# Tuning a minibinder against phosphoribosyl-ATP pyrophosphatase

The target is phosphoribosyl-ATP pyrophosphatase from Pseudomonadota.

Target sequence: MTDILIRLAQTIENRKNGGDEKSYVSELIQSGSEKCAEKFGEEAVEAIIAAAKRDKKNLTEESADVLFHMLVMLSSCDVDFKSVLKELERREGKSGLIEKSERKN

Starting binder sequence: SLAERKRRTIAMLQRFTAFLARKMAELRELMRINKAQGGPDVAEFQALVSDLIAFFERLSARIERRIAQLQEELAQ

Structure prediction before any mutation:
Amino acid sequence: MTDILIRLAQTIENRKNGGDEKSYVSELIQSGSEKCAEKFGEEAVEAIIAAAKRDKKNLTEESADVLFHMLVMLSSCDVDFKSVLKELERREGKSGLIEKSERKN
Amino acid sequence: SLAERKRRTIAMLQRFTAFLARKMAELRELMRINKAQGGPDVAEFQALVSDLIAFFERLSARIERRIAQLQEELAQ
Repeated sequence: MTDILIRLAQTIENRKNGGDEKSYVSELIQSGSEKCAEKFGEEAVEAIIAAAKRDKKNLTEESADVLFHMLVMLSSCDVDFKSVLKELERREGKSGLIEKSERKN
Repeated sequence: SLAERKRRTIAMLQRFTAFLARKMAELRELMRINKAQGGPDVAEFQALVSDLIAFFERLSARIERRIAQLQEELAQ
């Protein structure tokens, strides 16, 4: 399951570096990180509205768009998606009010 | 440059607040239609959508404050 997000992040990174490839990703990243962040924010707003309306089908679609545009935004800012996953792992280890000395950077 | 990056950020934030305003207007229209039609769930729908609009208004206000901050930085 998580593998699809890792594969998508790698695909996005490959298209970012692909030169003259005519992809939506490369065009969006070339427009700048501000534009990438704008698209992410718009999809997040649509997901919020879908959730409030209890529209399960649209919420699924908008949530997929949110995940996709989050990965594009991270790439446009040179933030590795695996770093986000590592941060979530660190937080999961603290959820029982027990801090672990093994936690890494 | 740093100044040009700030200008692009301001422009993007202004477009995003305009987008939020458009979504809030759509939600207010849905509330008017829902209230006019009536029905057993009208109070719940009104409350839920009203809370959502209030959230977007707070978000828009935070963004406007950031825009003002960036504009002040450019003026210096």

All structures and binding effects described here are computed, not measured.

## 1. L48→S

The first mutant makes the change L48→S in the binder's second helix, and predicted binding stays about the same. Leucine only grazes the target's A52, and the small, polar serine does likewise. With so little contact either way, there seems to be little at stake in this setting. The starting design remains the parent.

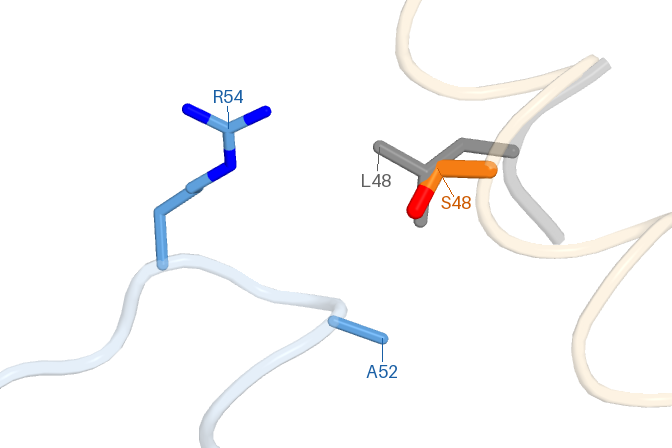
L48→S beside target A52 and R54, with the old side chain in gray, the new one in orange and target residues in blue. In every panel, a dashed line is a polar contact in that particular model; the text follows the consensus of the predictions, so the two can differ.

## 2. L52→V

One turn along the same helix, L52→V is predicted to strengthen binding. Leucine rests against the target's I49, whereas the shorter valine meets its neighbor I48. The binder's first helix also gains contacts: L27 reaches target I49, and L30 reaches target K53. The smaller side chain may let both helices settle against the target. This mutant becomes the parent.

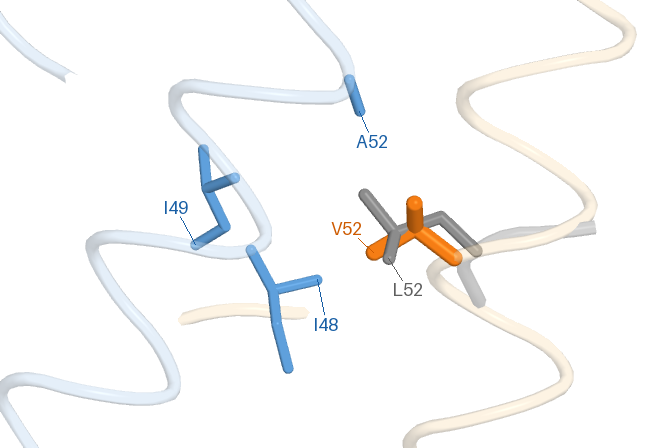
L52→V with target residues I48, I49 and A52.

## 3. L20→G

In the first helix, L20→G comes out behind in the prediction. Leucine covers the target's V45, while glycine, with no side chain, makes no lasting contact. Binder F55 picks up target I48, but that does not make up the difference. The cost probably reflects lost hydrophobic contact, and perhaps glycine's tendency to loosen a helix. L20 stays.

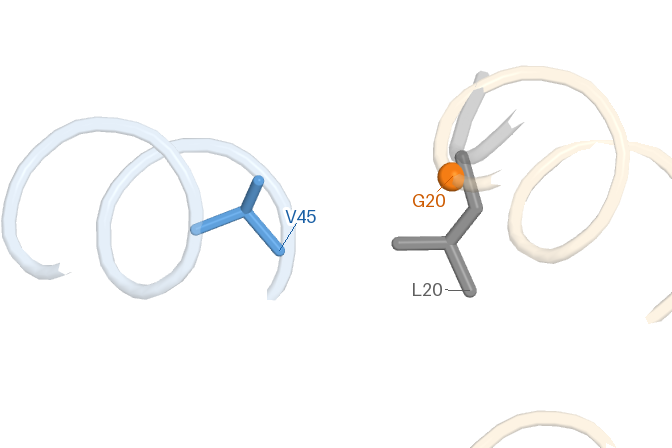
L20→G next to the target's V45.

## 4. E57→Q

Removing a negative charge from the second helix with E57→Q leaves predicted binding essentially unchanged. Neither glutamate nor the similarly sized glutamine holds a contact with the target, so this charge appears to matter little to the interface. The parent is kept.

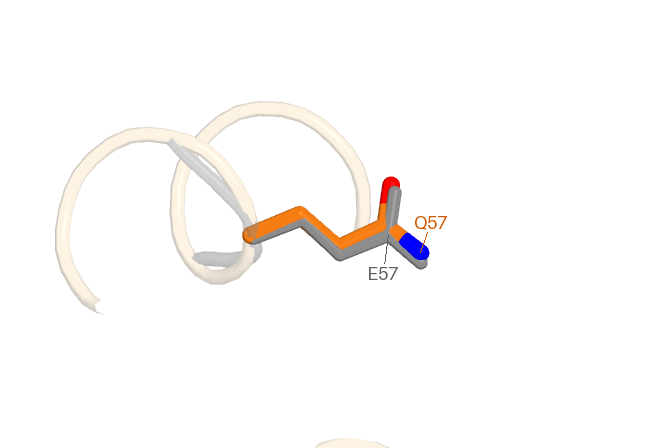
E57→Q, with no target residue near enough to show.

## 5. F19→Q

The first-helix change F19→Q is predicted to weaken binding severely. In the parent, the ring lies against the target's E42 and V45. With glutamine, the binder cannot be placed reliably on the target, so there are no new contacts to read. A polar amide is probably a poor substitute for a ring that covers valine and the carbon stretch of a glutamate. F19 stays.

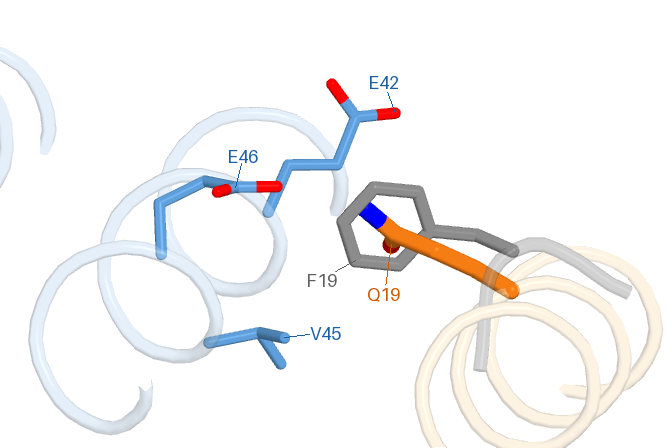
F19→Q among target residues E42, V45 and E46.

## 6. F16→L

A turn earlier, F16→L comes out far behind in the prediction. Phenylalanine spans the target's G41, E42 and V45, while the leucine mutant has no dependable bound structure. Glycine leaves a shallow spot on a helix that a flat ring can fill. Leucine is also hydrophobic, so the loss suggests that size and shape matter here. The change is dropped.

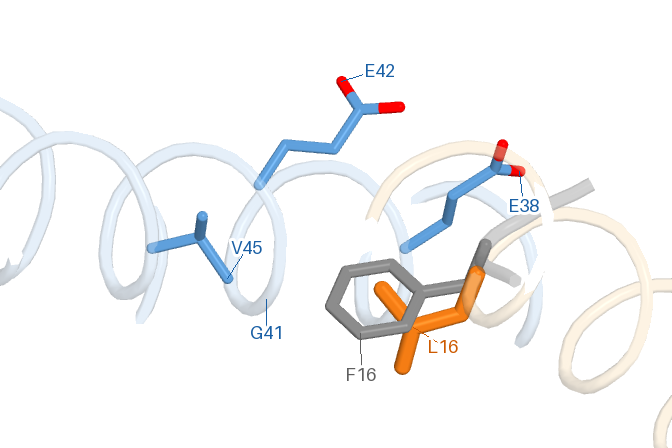
F16→L facing target E38, G41, E42 and V45.

## 7. R15→K and L30→D

This mutant pairs R15→K with L30→D, both in the first helix, and finishes level with the parent in the prediction. Lysine still leans on the target's E38 but loses arginine's salt bridge to it, along with the close approach to the like-charged target K35. Aspartate replaces leucine's nonpolar contact with target K53 by a salt bridge. The effects may cancel, or both may be small. The parent stays as it is.

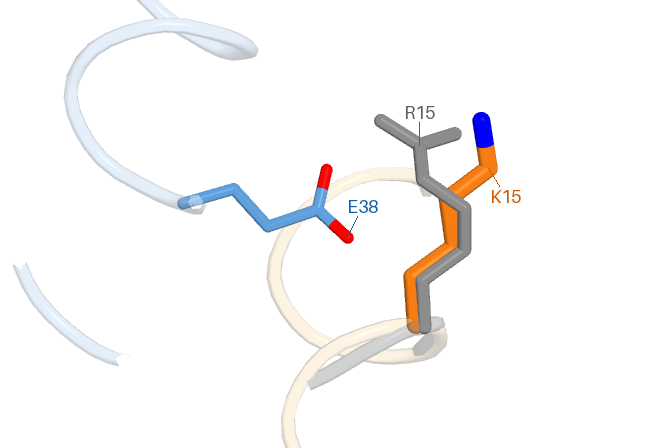
R15→K beside the target's E38.

## 8. I63→L

I63→L, in the second helix, makes no real difference to predicted binding. Neither side chain engages the target steadily. Binder F16 and L20 both lose their contact with target V45 in the model, and the contacts do not explain why this carries no apparent cost. The change is not carried forward.

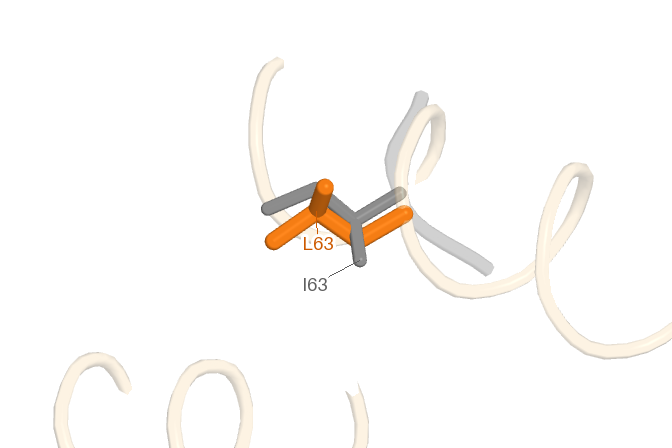
I63→L, too far from the target for any of its residues to appear.

## 9. F56→L

F56→L in the second helix is predicted to diminish binding. The ring reaches across a hydrophobic patch formed by the target's V45, I48 and I49, of which leucine retains only V45. Binder F55 gains a contact with target I48, but this apparently cannot replace the broad coverage of a ring at position 56. The parent keeps F56.

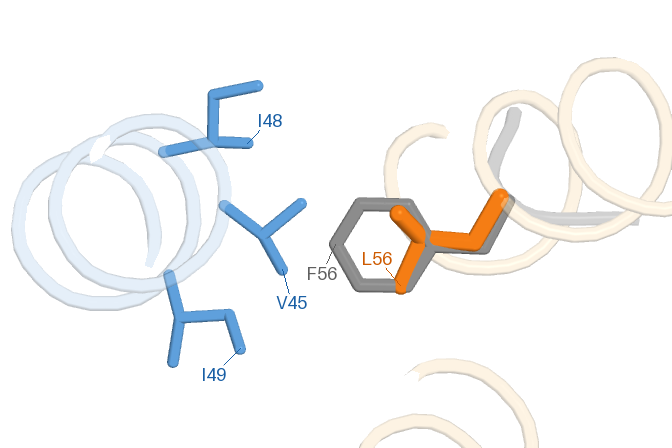
F56→L over target residues V45, I48 and I49.

## 10. R15→K and F56→I

Combining R15→K in the first helix with F56→I in the second is predicted to weaken binding sharply. The parent's arginine pairs with target E38, and its ring covers target V45, I48 and I49. The mutant yields no trustworthy arrangement to compare. Since lysine is tolerated in mutant 7 and losing the ring hurts in mutant 9, F56→I is the likelier cause, though it is not tested alone. Both changes are dropped.

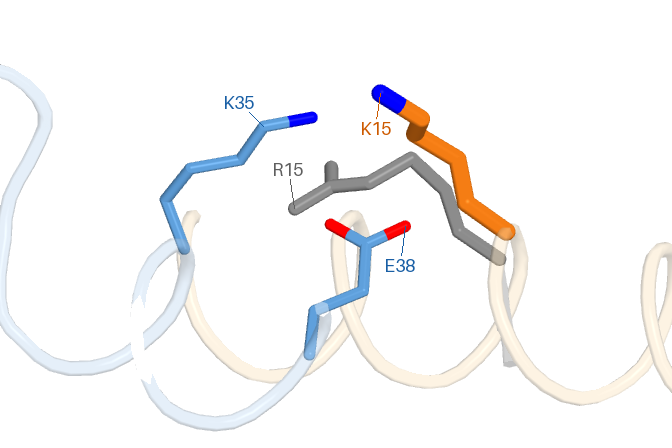
R15→K near target K35 and E38.

## 11. L48→S

L48→S returns, now on the parent carrying V52, and is predicted to boost binding. Leucine only brushes the target's A52 and R54, whereas serine forms a hydrogen bond to the backbone of A52. The same change is neutral in mutant 1, so its value depends on its surroundings: valine one turn away may shift how this part of the helix meets the target. This mutant is the new parent.

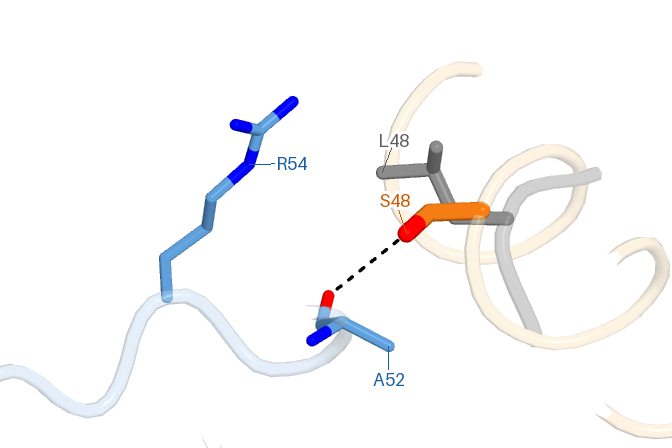
L48→S alongside target A52 and R54.

## 12. T17→L and L30→D

Together, the first-helix changes T17→L and L30→D come out ahead in the prediction. Aspartate again turns a nonpolar contact with target K53 into a salt bridge. Binder position 17 has no stable target contact before or after, although leucine generally suits a helix better than threonine. Binder F16 also loses touch with target V45. Either change could supply the gain, and both pass into the new parent.

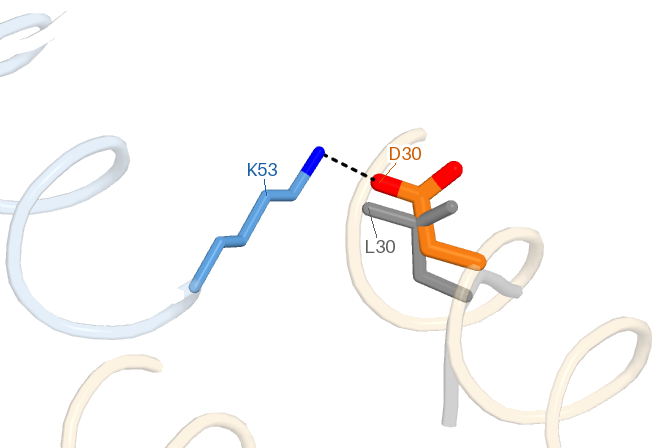
L30→D next to the target's K53.

## 13. F16→N and E44→K

With F16→N in the first helix and E44→K in the second, the mutant falls far behind in the prediction. Asparagine gives up the ring's contacts with target G41 and E42 and merely skims E38. Lysine reverses a charge and loses the salt bridge to target R54. Binder R8, R15 and L20 also lose their close fit against target E34, E38 and V45, respectively. Mutant 6 makes the missing ring a suspect, but both changes could contribute. Neither is kept.

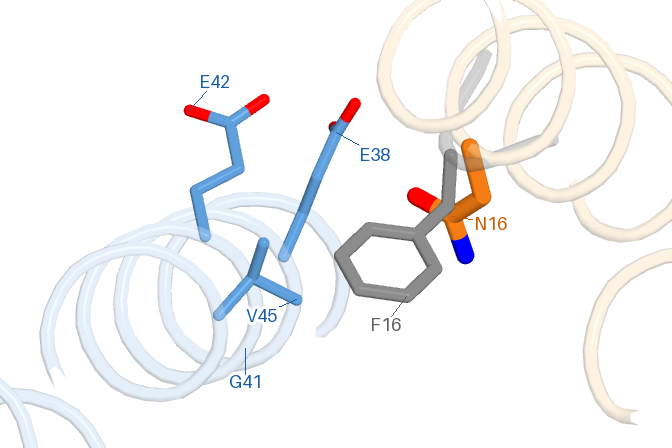
F16→N with target residues E38, G41, E42 and V45.

## 14. M12→W

Placing a larger side chain in the first helix with M12→W is predicted to diminish binding greatly. Tryptophan touches the same target residues as methionine, E34 and E38. However, binder R8 no longer lies snugly against E34, nor binder R15 against E38. The rigid ring may crowd the arginines where flexible methionine fits between them. M12 stays.

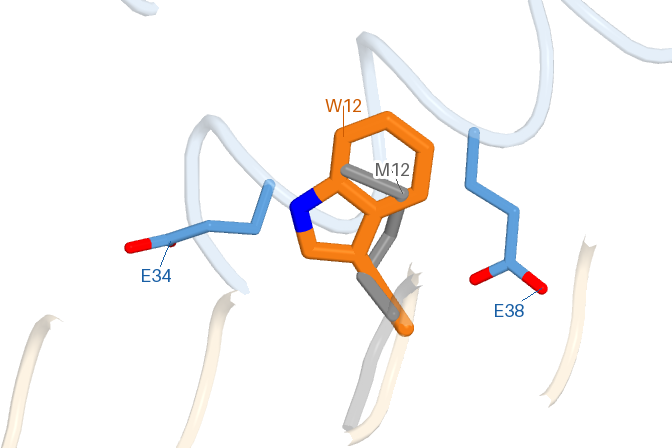
M12→W against target E34 and E38.

## 15. R5→Y and F19→M

The first-helix pair R5→Y and F19→M is predicted to weaken binding. Tyrosine loses arginine's faint contact with target E34. Methionine keeps the ring's partners, target E42 and V45, and binder F16 regains V45. These contacts do not readily explain the loss. Methionine may cover the surface less fully, or the positive charge near an acidic patch may be missed. The parent is retained.

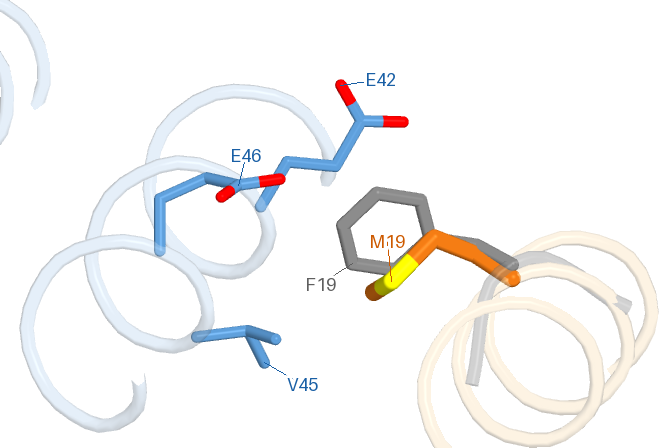
F19→M near target E42, V45 and E46.

## 16. S48→A

Back in the second helix, S48→A leaves predicted binding about where it is. Alanine cannot make serine's hydrogen bond to the backbone of target A52 and only grazes that residue. The bond therefore seems dispensable, and the gain in mutant 11 may owe more to replacing leucine with something small. Serine remains in the parent.

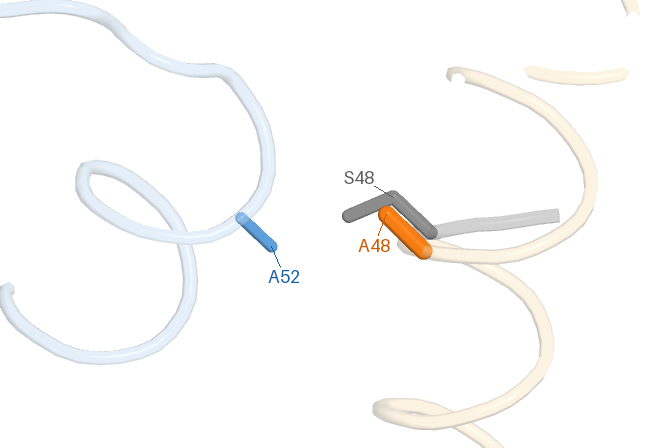
S48→A beside the target's A52.

## 17. R15→W

R15→W in the first helix comes out far behind in the prediction. Arginine lies along target E38 and forms a salt bridge with it, despite the nearby positive charge of target K35. Tryptophan finds no steady partner, and a renewed contact between binder F16 and target V45 does not compensate. Taken with mutant 7, this suggests a preference for a long, flexible, positive side chain. R15 stays.

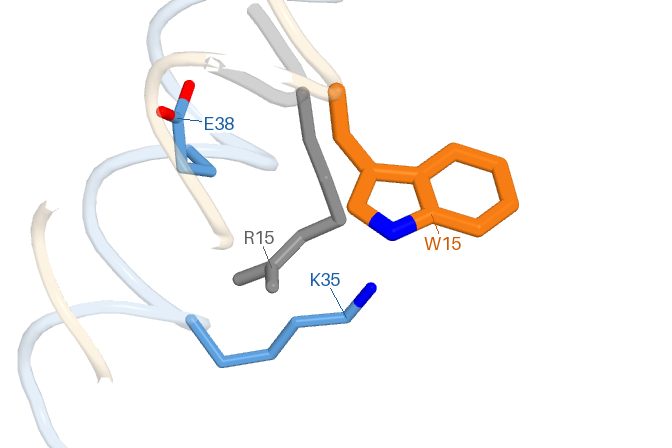
R15→W with target K35 and E38.

## 18. S48→F and F56→L

Making both S48→F and F56→L in the second helix is predicted to weaken binding by a wide margin. The new phenylalanine presses against target A52 but gives up the backbone hydrogen bond. Leucine again holds target V45 while losing I48 and I49. F56→L is unfavorable alone on an earlier parent, and bulk at binder position 48 may add to the cost. Neither change is adopted.

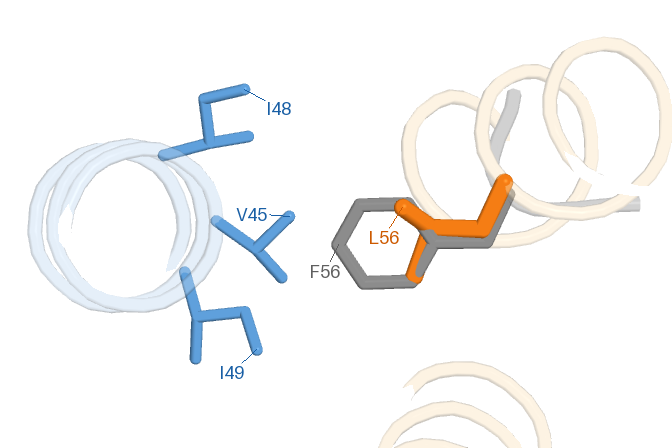
F56→L facing target V45, I48 and I49.

## The final design

The best design overall is mutant 12, which carries T17→L, L30→D, L48→S and L52→V. It comes out far ahead of the starting binder in the prediction, and its interface is modelled with confidence.

Final binder sequence: SLAERKRRTIAMLQRFLAFLARKMAELREDMRINKAQGGPDVAEFQASVSDVIAFFERLSARIERRIAQLQEELAQ

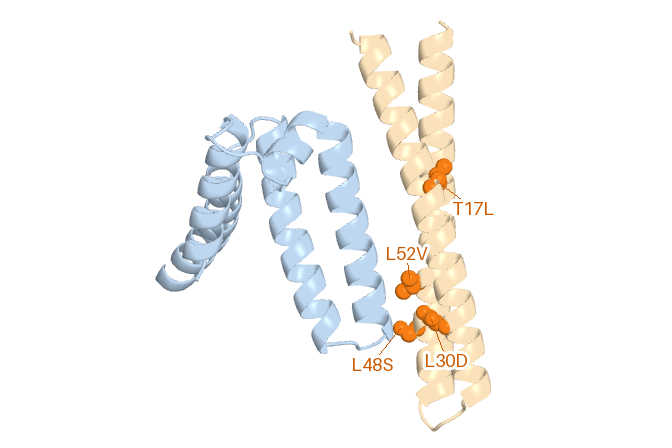
The final complex, with the target in pale blue, the binder in pale orange and side chains that differ from the start as orange spheres.

## What this target wants from a binder

The predictions favor a hydrophobic center built on three binder phenylalanines: F16 over target G41 and E42, F19 over E42 and V45, and F56 across V45, I48 and I49. Binder L20 and L27 extend this surface onto target V45 and I49.

Around that center, the favored design matches charges. Binder R8, R15 and K23 pair with target E34, E38 and E46, while binder D30 and E44 pair with target K53 and R54, though most of these pairs are not tested individually. Modest size matters elsewhere on the binder: the predictions prefer methionine to tryptophan at 12, valine to leucine at 52 and, with that valine present, a small serine or alanine at 48.

They argue against replacing the central rings with smaller or polar side chains, cutting binder L20 back to glycine, or putting tryptophan at binder positions 12 or 15.